Mutating a nanobody against a Novosphingobium antibiotic biosynthesis monooxygenase

Target sequence: MTFAKQYVLTAAEDKVTDLKLALLALAIRVRSIPGASGVEVLQDRDDPANFLFIEHWDSAEAHQSGGKLLGKEAFAPIMGAIGAPPKAYSLDSLMD

Starting nanobody (VHH): EVQLVESGGGLVQAGGSLRLSCVASGITRDDNFEAWYRQPPGNERDWVATIFFGFPIYADSVKGRFTVSRDNAKNTLYLQMNSLEPEDTATYYCWDNGKRIWGQGTLVTVSS

Co-folded model of the target and the binder:
Amino acid sequence: MTFAKQYVLTAAEDKVTDLKLALLALAIRVRSIPGASGVEVLQDRDDPANFLFIEHWDSAEAHQSGGKLLGKEAFAPIMGAIGAPPKAYSLDSLMD
Amino acid sequence: EVQLVESGGGLVQAGGSLRLSCVASGITRDDNFEAWYRQPPGNERDWVATIFFGFPIYADSVKGRFTVSRDNAKNTLYLQMNSLEPEDTATYYCWDNGKRIWGQGTLVTVSS
Repeated sequence: MTFAKQYVLTAAEDKVTDLKLALLALAIRVRSIPGASGVEVLQDRDDPANFLFIEHWDSAEAHQSGGKLLGKEAFAPIMGAIGAPPKAYSLDSLMD
Repeated sequence: EVQLVESGGGLVQAGGSLRLSCVASGITRDDNFEAWYRQPPGNERDWVATIFFGFPIYADSVKGRFTVSRDNAKNTLYLQMNSLEPEDTATYYCWDNGKRIWGQGTLVTVSS
């Protein structure tokens, strides 16, 4: 059973482009981590300030280990661009 | 069972300071984060501050006046509130994202 981590992120005022670019850059880094099987970066069509960042992992253990490899600096551009508290979900992937 | 208990609220004059505490029974996790919200009388609950991946994030209305911090050894989230204004009067709640639970709240009243 595979693991997914979903973040719901809202851009700060005038930071939609900044958040988008930061999330795309983070996605590239996450995809290179052993045990990461995919990343989706989605933007809400009806409210472009809202984004979903969905990570797919071989296991919850792979996610926990992979998160430690990224370091704090990987998140700094994202933190500079969000304007609301993020939401995070730890999920079982039901389709494989 | 995880529970959140807020404390430190009270009556304070405008310009004053208070420090709120939120003690979590049980669990501190790297991928879990806690936030402060407040509910002014007769209004909806508004976000105040969060620590997310070690980064403090603030609502614009409190930026520069409030400081959120965490003492992991005590499983405690703090909110240092300086330069308080009557508009800061509210019940302040702690929120845990991982368990999706609220504390019971602590009342802060700021008088002119």

The site on the target combined a helical face (Lys72, Phe75, Ala76, Met79), a loop running from Ile82 to Pro86, and strand residues Tyr7, Lys87, Ala88 and Tyr89. Both chains are numbered sequentially, without an antibody numbering scheme. All structures and outcomes here came from prediction, and none was measured in a laboratory.

In the starting nanobody, CDR1 Asp31 formed a salt bridge with target Lys5, and Phe33 lay against target Pro86, Lys87 and Ala88. Framework Trp47 covered target Ala84 and Pro85. From CDR2, Phe52 met target Tyr7, Met79 and Pro86; Phe53 met Tyr7 and Phe75; Phe55 met Lys72, Ala76 and Met79; and Ile57 met Ile82. CDR3 Asn97 and Arg100 both hydrogen-bonded to the backbone of target Ala88, with Arg100 also resting on Tyr89. This design was the first baseline, meaning the best design so far, on which each variant was built and against which it was judged. All mutations were in the nanobody.

The first variant carried D31Y, T50E, F53M and R100Y, and the calculation disfavored it. It could not be placed reliably on the target, so its contacts were unknown. The mutations removed the charge that paired with target Lys5, the ring beside Tyr7 and Phe75, and the arginine that bonded to Ala88. They also put an acid near nonpolar target Pro85. Any of these could have contributed.

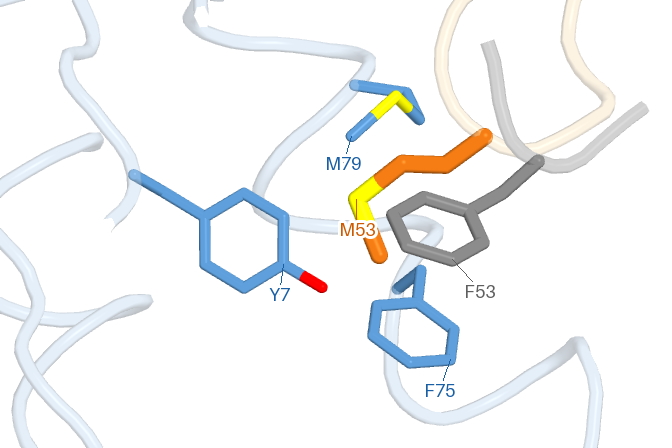
F53M laid onto the baseline pose near target Tyr7, Phe75 and Met79, with the old side chain gray, the new one orange and target residues blue. In every panel, a dashed line is a polar contact in that particular model; a bond that most other predictions lack is treated as absent in the text.

With D31L and F33D, the modelled interface deteriorated sharply. No dependable binding mode emerged. Leucine could not reproduce the salt bridge from Asp31 to target Lys5, and aspartate offered a small, charged group where Phe33 had spread a ring over target Pro86 to Ala88. Shielding a carboxylate from water is costly, which may have compounded the lost packing.

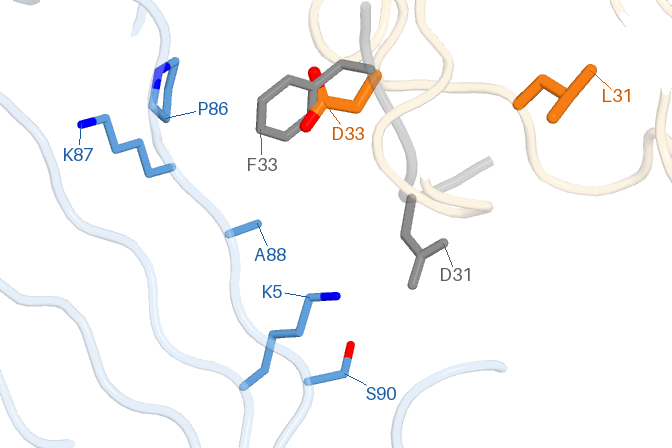
F33D and D31L with target Lys5, Pro86, Lys87 and Ala88.

A variant combining F33Y, F53D, N97Y and R100L was expected to be a much weaker binder. Its position on the target was uncertain. Both CDR3 side chains that had bonded to the target Ala88 backbone were replaced, and an acid took the place of the ring against target Tyr7 and Phe75. Amid those changes, the modest addition of a hydroxyl at position 33 could not be judged.

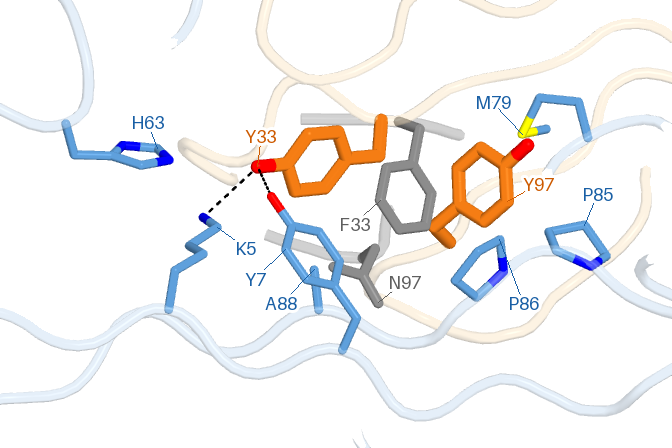
F33Y and N97Y with target Tyr7, Pro85, Pro86 and Ala88.

Next came D31S, F33L, T50Y and F55L, which together were predicted to destabilize the complex substantially. The model did not settle on an arrangement. Serine gave up the charge facing target Lys5, and two contacting rings became leucines. CDR2 Thr50, which had only grazed target Pro85, became a bulky tyrosine that may not have had room.

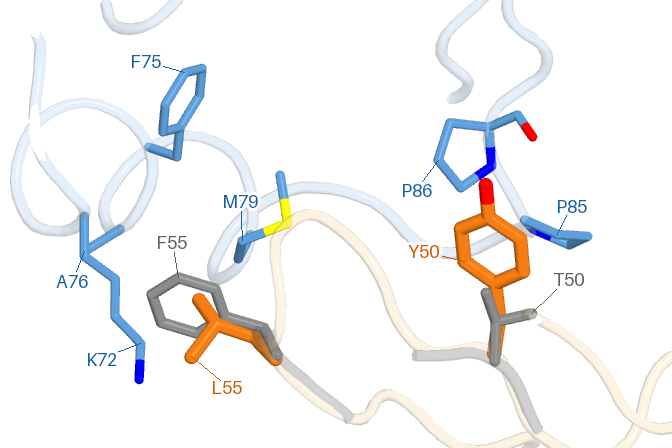
F55L and T50Y laid onto the baseline pose near target Lys72, Ala76, Met79, Pro85 and Pro86.

The calculation strongly disfavored the set D31N, F33M, F52L and F53L. The docking was too uncertain to interpret. Three rings that had collectively covered target Tyr7, Phe75, Met79 and Pro86 to Ala88 became aliphatic, while position 31 lost its charge. Keeping those three positions hydrophobic was not enough here, perhaps because the replacements lacked broad, flat faces.

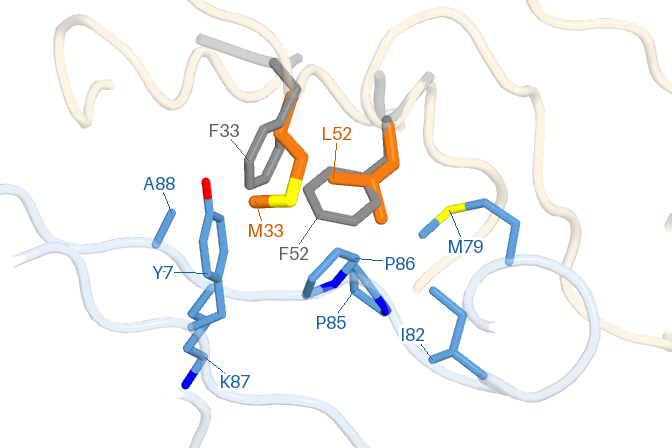
F33M and F52L with target Tyr7, Met79, Pro86 and Ala88.

D30N, D31L, F53L and F55L made the modelled interface much poorer. No trustworthy contacts could be read. CDR1 lost two acids, of which only Asp31 had steadily engaged the target, and CDR2 lost two rings that had faced the target helix. The effects of charge and packing could not be separated.

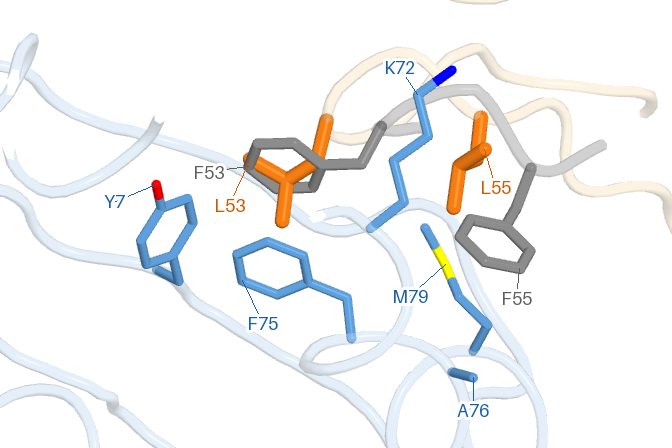
F55L and F53L with target Tyr7, Lys72, Phe75, Ala76 and Met79.

When F33L and F55L were made as a pair, the modelled interface improved. Leu55 kept target Ala76 and Met79 and exchanged Lys72 for Phe75, suggesting that a branched aliphatic side chain suited the nonpolar helical face. Leu33 retained only target Pro86, dropping Lys87 and Ala88. Nearby, nanobody Thr50 came to rest on Pro86, while Phe52 left it and gained Phe75.

Neither leucine could be credited alone. However, the same pair had fared badly alongside D31S and T50Y, which pointed to one or both of those additions as the earlier problem. The double mutant became the baseline.

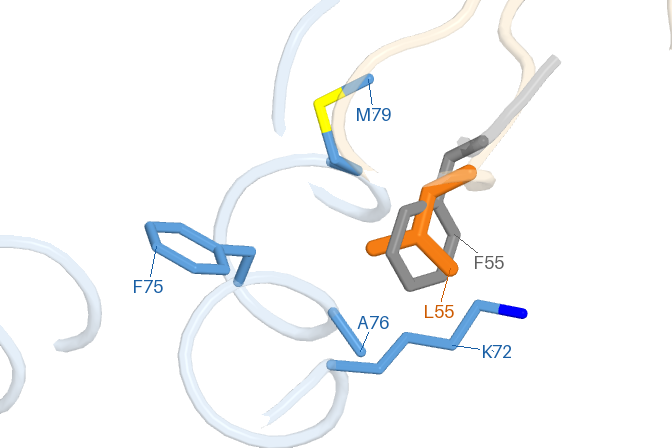
F55L with target Lys72, Phe75, Ala76 and Met79.

L33W with R100H was expected to weaken binding greatly. The nanobody no longer had a well-defined placement. Tryptophan may have been too large for the space beside target Pro86. Histidine, shorter than arginine and mostly neutral, may also have failed to reach the target Ala88 backbone and Tyr89.

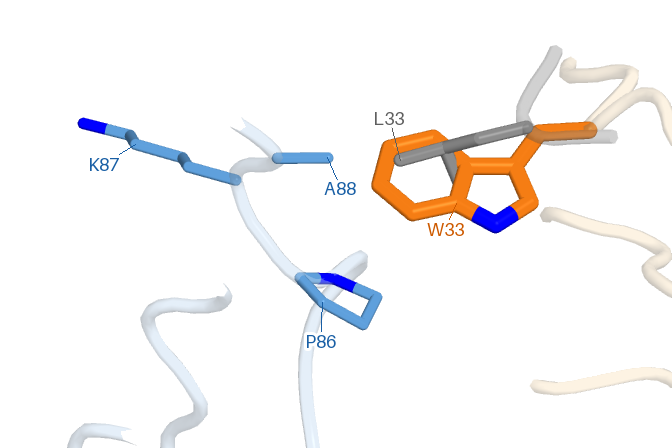
L33W with target Pro86, Lys87 and Ala88.

The pair D30S and G54K was predicted to destabilize the complex markedly. In this baseline, nanobody Asp30 had leaned on target Gln64, whereas Ser30 made no lasting contact. CDR2 Gly54 had only brushed target Lys72, and the new lysine put a second positive charge close to it. Repulsion was a plausible cause, although the lost CDR1 contact might also have mattered.

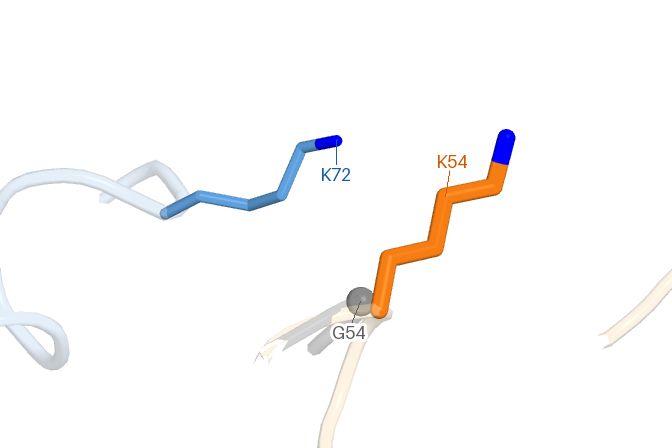
G54K beside target Lys72.

For L33E and N97M, the modelled interface deteriorated badly. Glu33 traded contact with target Pro86 for a salt bridge to Lys5 and a hydrogen bond to Tyr7. Met97 lay against Pro86 but could not supply the side-chain hydrogen bond that Asn97 had made to the Ala88 backbone, and nanobody Arg100 lost its bond there too. In CDR2, Phe52 shifted from target Phe75 to Pro86, and Phe53 picked up Tyr7. The new polar pairings apparently did not repay the cost of bringing a charge into the interface and releasing the strand backbone.

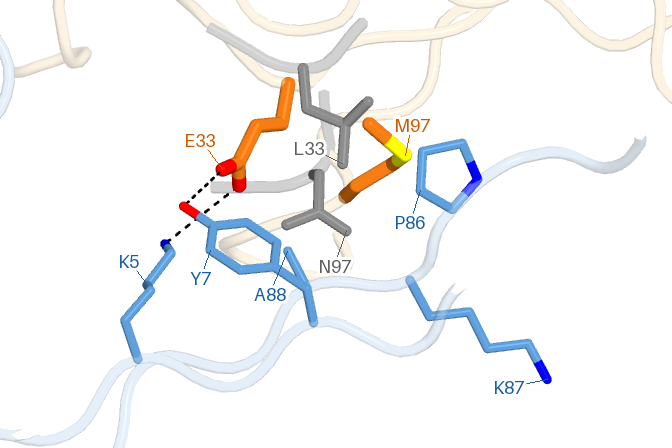
L33E and N97M with target Lys5, Tyr7, Pro86 and Ala88.

Another variant joined D30I, F52I, G54E and R100F, and was heavily disfavored by the calculation. Its orientation remained unresolved. Phe52 had bridged target Tyr7, Phe75 and Met79, a span that isoleucine might not cover. Phenylalanine at position 100 had no side-chain donor for target Ala88, and the Asp30 that touched Gln64 was gone. Whatever attraction Glu54 offered target Lys72 did not rescue the combination.

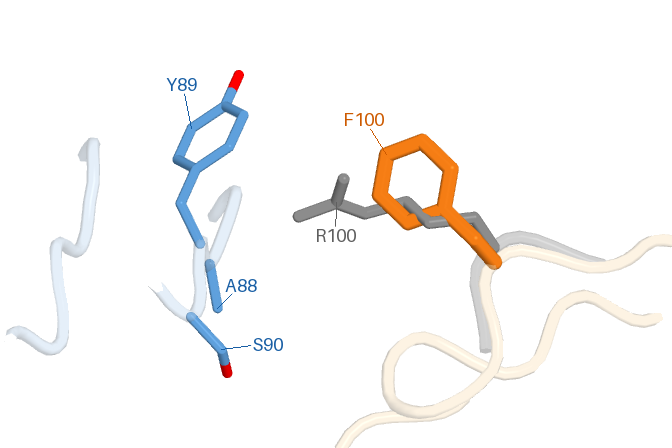
R100F laid onto the baseline pose near target Ala88, Tyr89 and Ser90.

F53W, G54S, L55D and R100F gave a design expected to bind far more weakly. The prediction yielded no credible complex. The clearest chemical mismatch was aspartate in place of Leu55, which had sat among nonpolar target Phe75, Ala76 and Met79. A larger ring at position 53, the loss of glycine's flexibility at 54 and the removal of Arg100 were further possible costs.

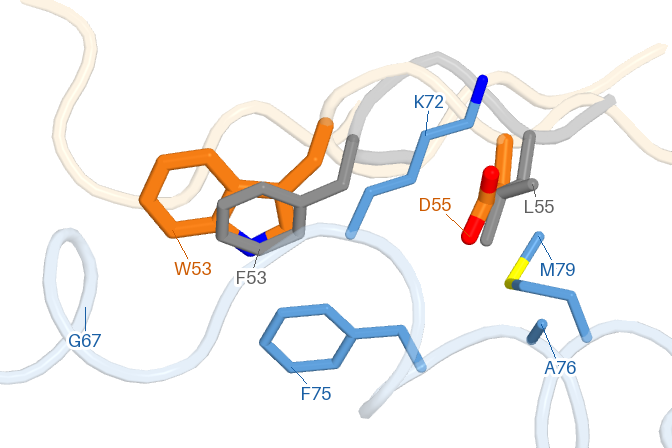
L55D and F53W with target Lys72, Phe75, Ala76 and Met79.

The combination of L33F and P56G was predicted to stabilize the complex. Where Leu33 had touched only target Pro86, the restored phenylalanine reached Tyr7, Pro86, Lys87 and Ala88, consistent with a flat ring covering this surface more fully. Position 56 had no persistent target contact as either proline or glycine, but the added backbone freedom may have helped CDR2 settle. The two contributions were not separated.

Both mutations were carried forward. In this new baseline, nanobody Phe53 and Leu55 both touched target Lys72, and Ile57 reached Met79 as well as Ile82. Asp31 only skimmed target Lys5 and His63, and Arg100 kept Tyr89 without its backbone hydrogen bond.

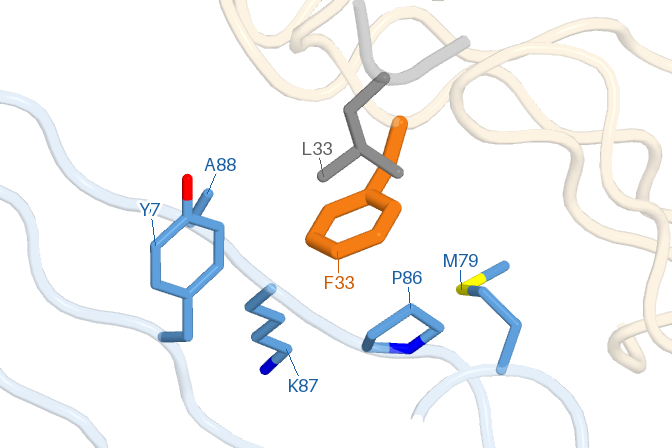
L33F with target Tyr7, Pro86, Lys87 and Ala88.

With T50V, F53L, L55K and I57M, the calculation turned strongly against the design. No binding geometry was well supported. Lys55 brought a positive charge to a position that had faced both the nonpolar helix surface and target Lys72, a likely double penalty. The other mutations reshaped side chains that had met target Pro86 (Thr50), Lys72 and Phe75 (Phe53), and Met79 and Ile82 (Ile57).

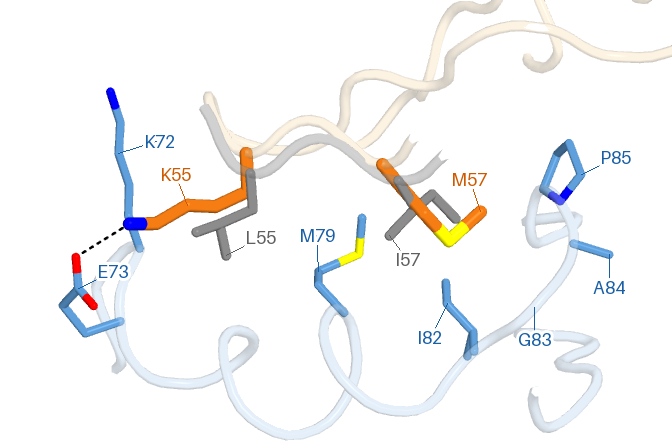
I57M and L55K with target Lys72, Met79 and Ile82.

The variant bearing I57L and R100I was expected to be a weaker binder. Leu57 held on to target Ile82 but lost Met79, and Ile100 had no regular target contact where arginine had lain on Tyr89. A new backbone hydrogen bond from nanobody Asp31 to target Lys5, and packing of Asn97 against Ala88, did not compensate. The result suggested that branching at position 57, reach at position 100, or both mattered more than simple hydrophobicity.

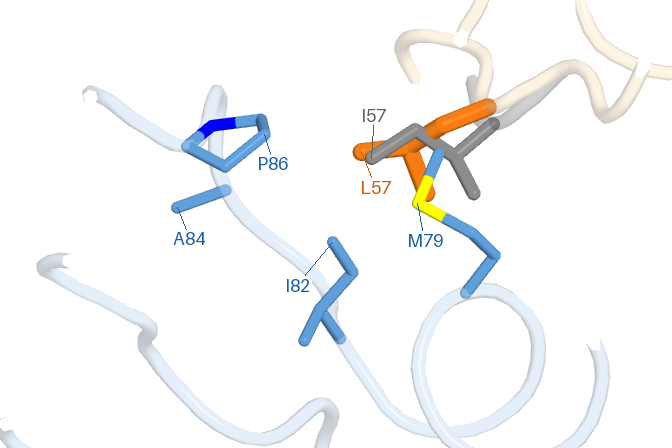
I57L with target Met79, Ile82, Ala84 and Pro86.

Introducing D31E, F33R, L55E and I57M caused a large deterioration in the modelled interface. Its contacts could not be assigned with confidence. Charged side chains replaced two well-packed hydrophobic ones: Phe33 over target Tyr7 and Pro86 to Ala88, and Leu55 on the helix. Those changes seemed likelier causes than lengthening the peripheral acid at 31 or making position 57 more flexible.

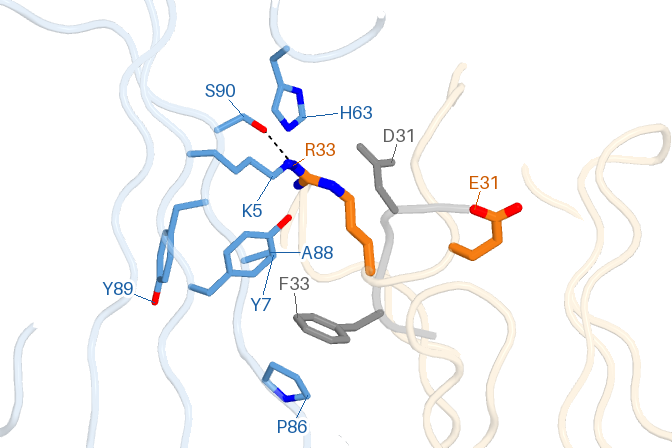
F33R and D31E with target Lys5, Tyr7, His63, Pro86 and Ala88.

F33D and F52W were together predicted to be strongly destabilizing. The model found no convincing fit. Aspartate again removed the ring over the target strand, and tryptophan may have crowded the spot where Phe52 met target Phe75 and Met79. Both variants containing F33D had fared very poorly, though each carried a second mutation.

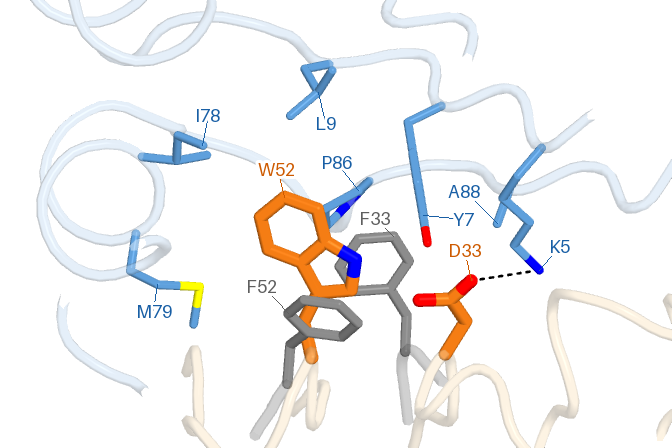
F52W and F33D with target Tyr7, Met79, Pro86 and Ala88.

The calculation favored a variant containing F53Y, G54D, I57V and K99R. Asp54 lay against target Lys72 and formed a salt bridge with it, where glycine had made no stable contact. Tyr53 kept Lys72 and moved from Phe75 to Gly71, in the adjoining loop. Val57, branched at the same carbon as isoleucine, preserved both target Met79 and Ile82. CDR3 position 99 stayed clear of the target as either lysine or arginine.

The salt bridge was an appealing explanation, especially given the earlier result with Lys54, but no variant isolated it. All four mutations entered the baseline.

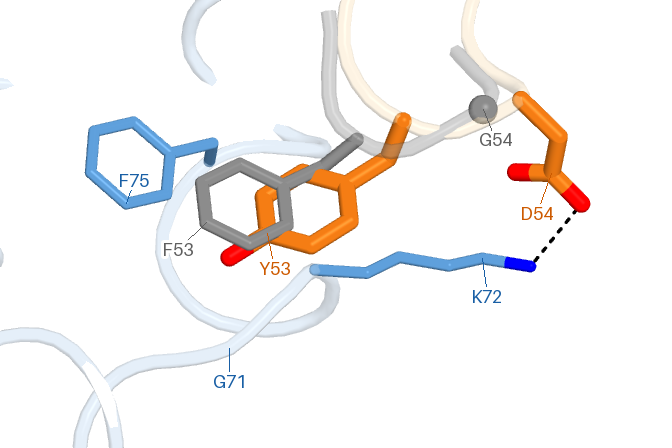
F53Y and G54D with target Gly71, Lys72 and Phe75.

F33W combined with Y53D was expected to make a far weaker binder. The pose became unreliable. Tryptophan may again have overfilled the space that Phe33 occupied beside target Tyr7 and Pro86. Aspartate removed the ring against target Gly71 and Lys72 and put a second acid next to nanobody Asp54, so extra negative charge near that lysine was no guarantee of a gain.

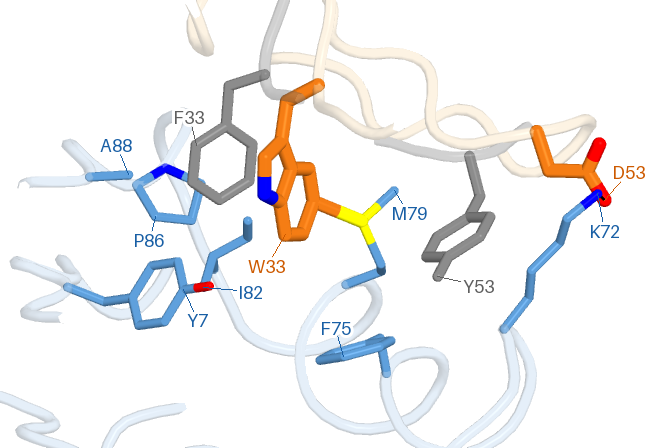
F33W and Y53D with target Tyr7, Lys72, Phe75 and Pro86.

The best design overall differed from the start by F53Y, G54D, F55L, P56G, I57V and K99R, with position 33 back at phenylalanine. Its interface was confidently modelled, and it was predicted to be a much stronger binder than the starting nanobody.

Final nanobody: EVQLVESGGGLVQAGGSLRLSCVASGITRDDNFEAWYRQPPGNERDWVATIFYDLGVYADSVKGRFTVSRDNAKNTLYLQMNSLEPEDTATYYCWDNGRRIWGQGTLVTVSS

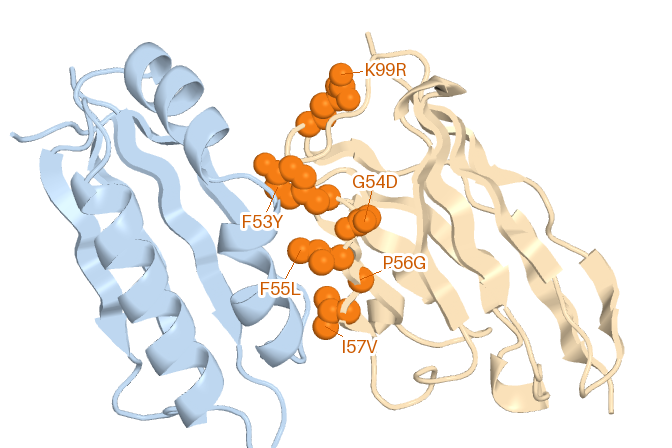
The whole final complex, with the target pale blue, the nanobody pale orange and side chains that differ from the start shown as orange spheres.

For this target, the predictions favored a well-fitted hydrophobic center with polar contacts at its edges, although every variant changed at least two residues and individual preferences remained inferences. Nanobody position 33 appeared best served by phenylalanine over target Tyr7 and Pro86 to Ala88, with leucine tolerated. The target helix and adjoining Ile82 favored Phe52 against Phe75 and Met79, Leu55 against Ala76 and Met79, and valine or isoleucine at 57 bridging Met79 and Ile82. Nanobody Thr50 rested on target Pro86, and Trp47, never varied, covered Gly83 to Pro85.

At the edges, the favored design placed an aromatic residue at 53 by target Gly71 and Lys72, an aspartate at 54 to pair with Lys72, and a flexible glycine at 56. It kept Asn97 bonded to the target Ala88 backbone and the long Arg100 side chain on Tyr89. The predictions argued against charges at 33 or 55, tryptophan at 33 or 52, aspartate at 53, lysine at 54, and replacing Thr50, Asn97 or Arg100 with the residues tried, since each appeared only in disfavored variants.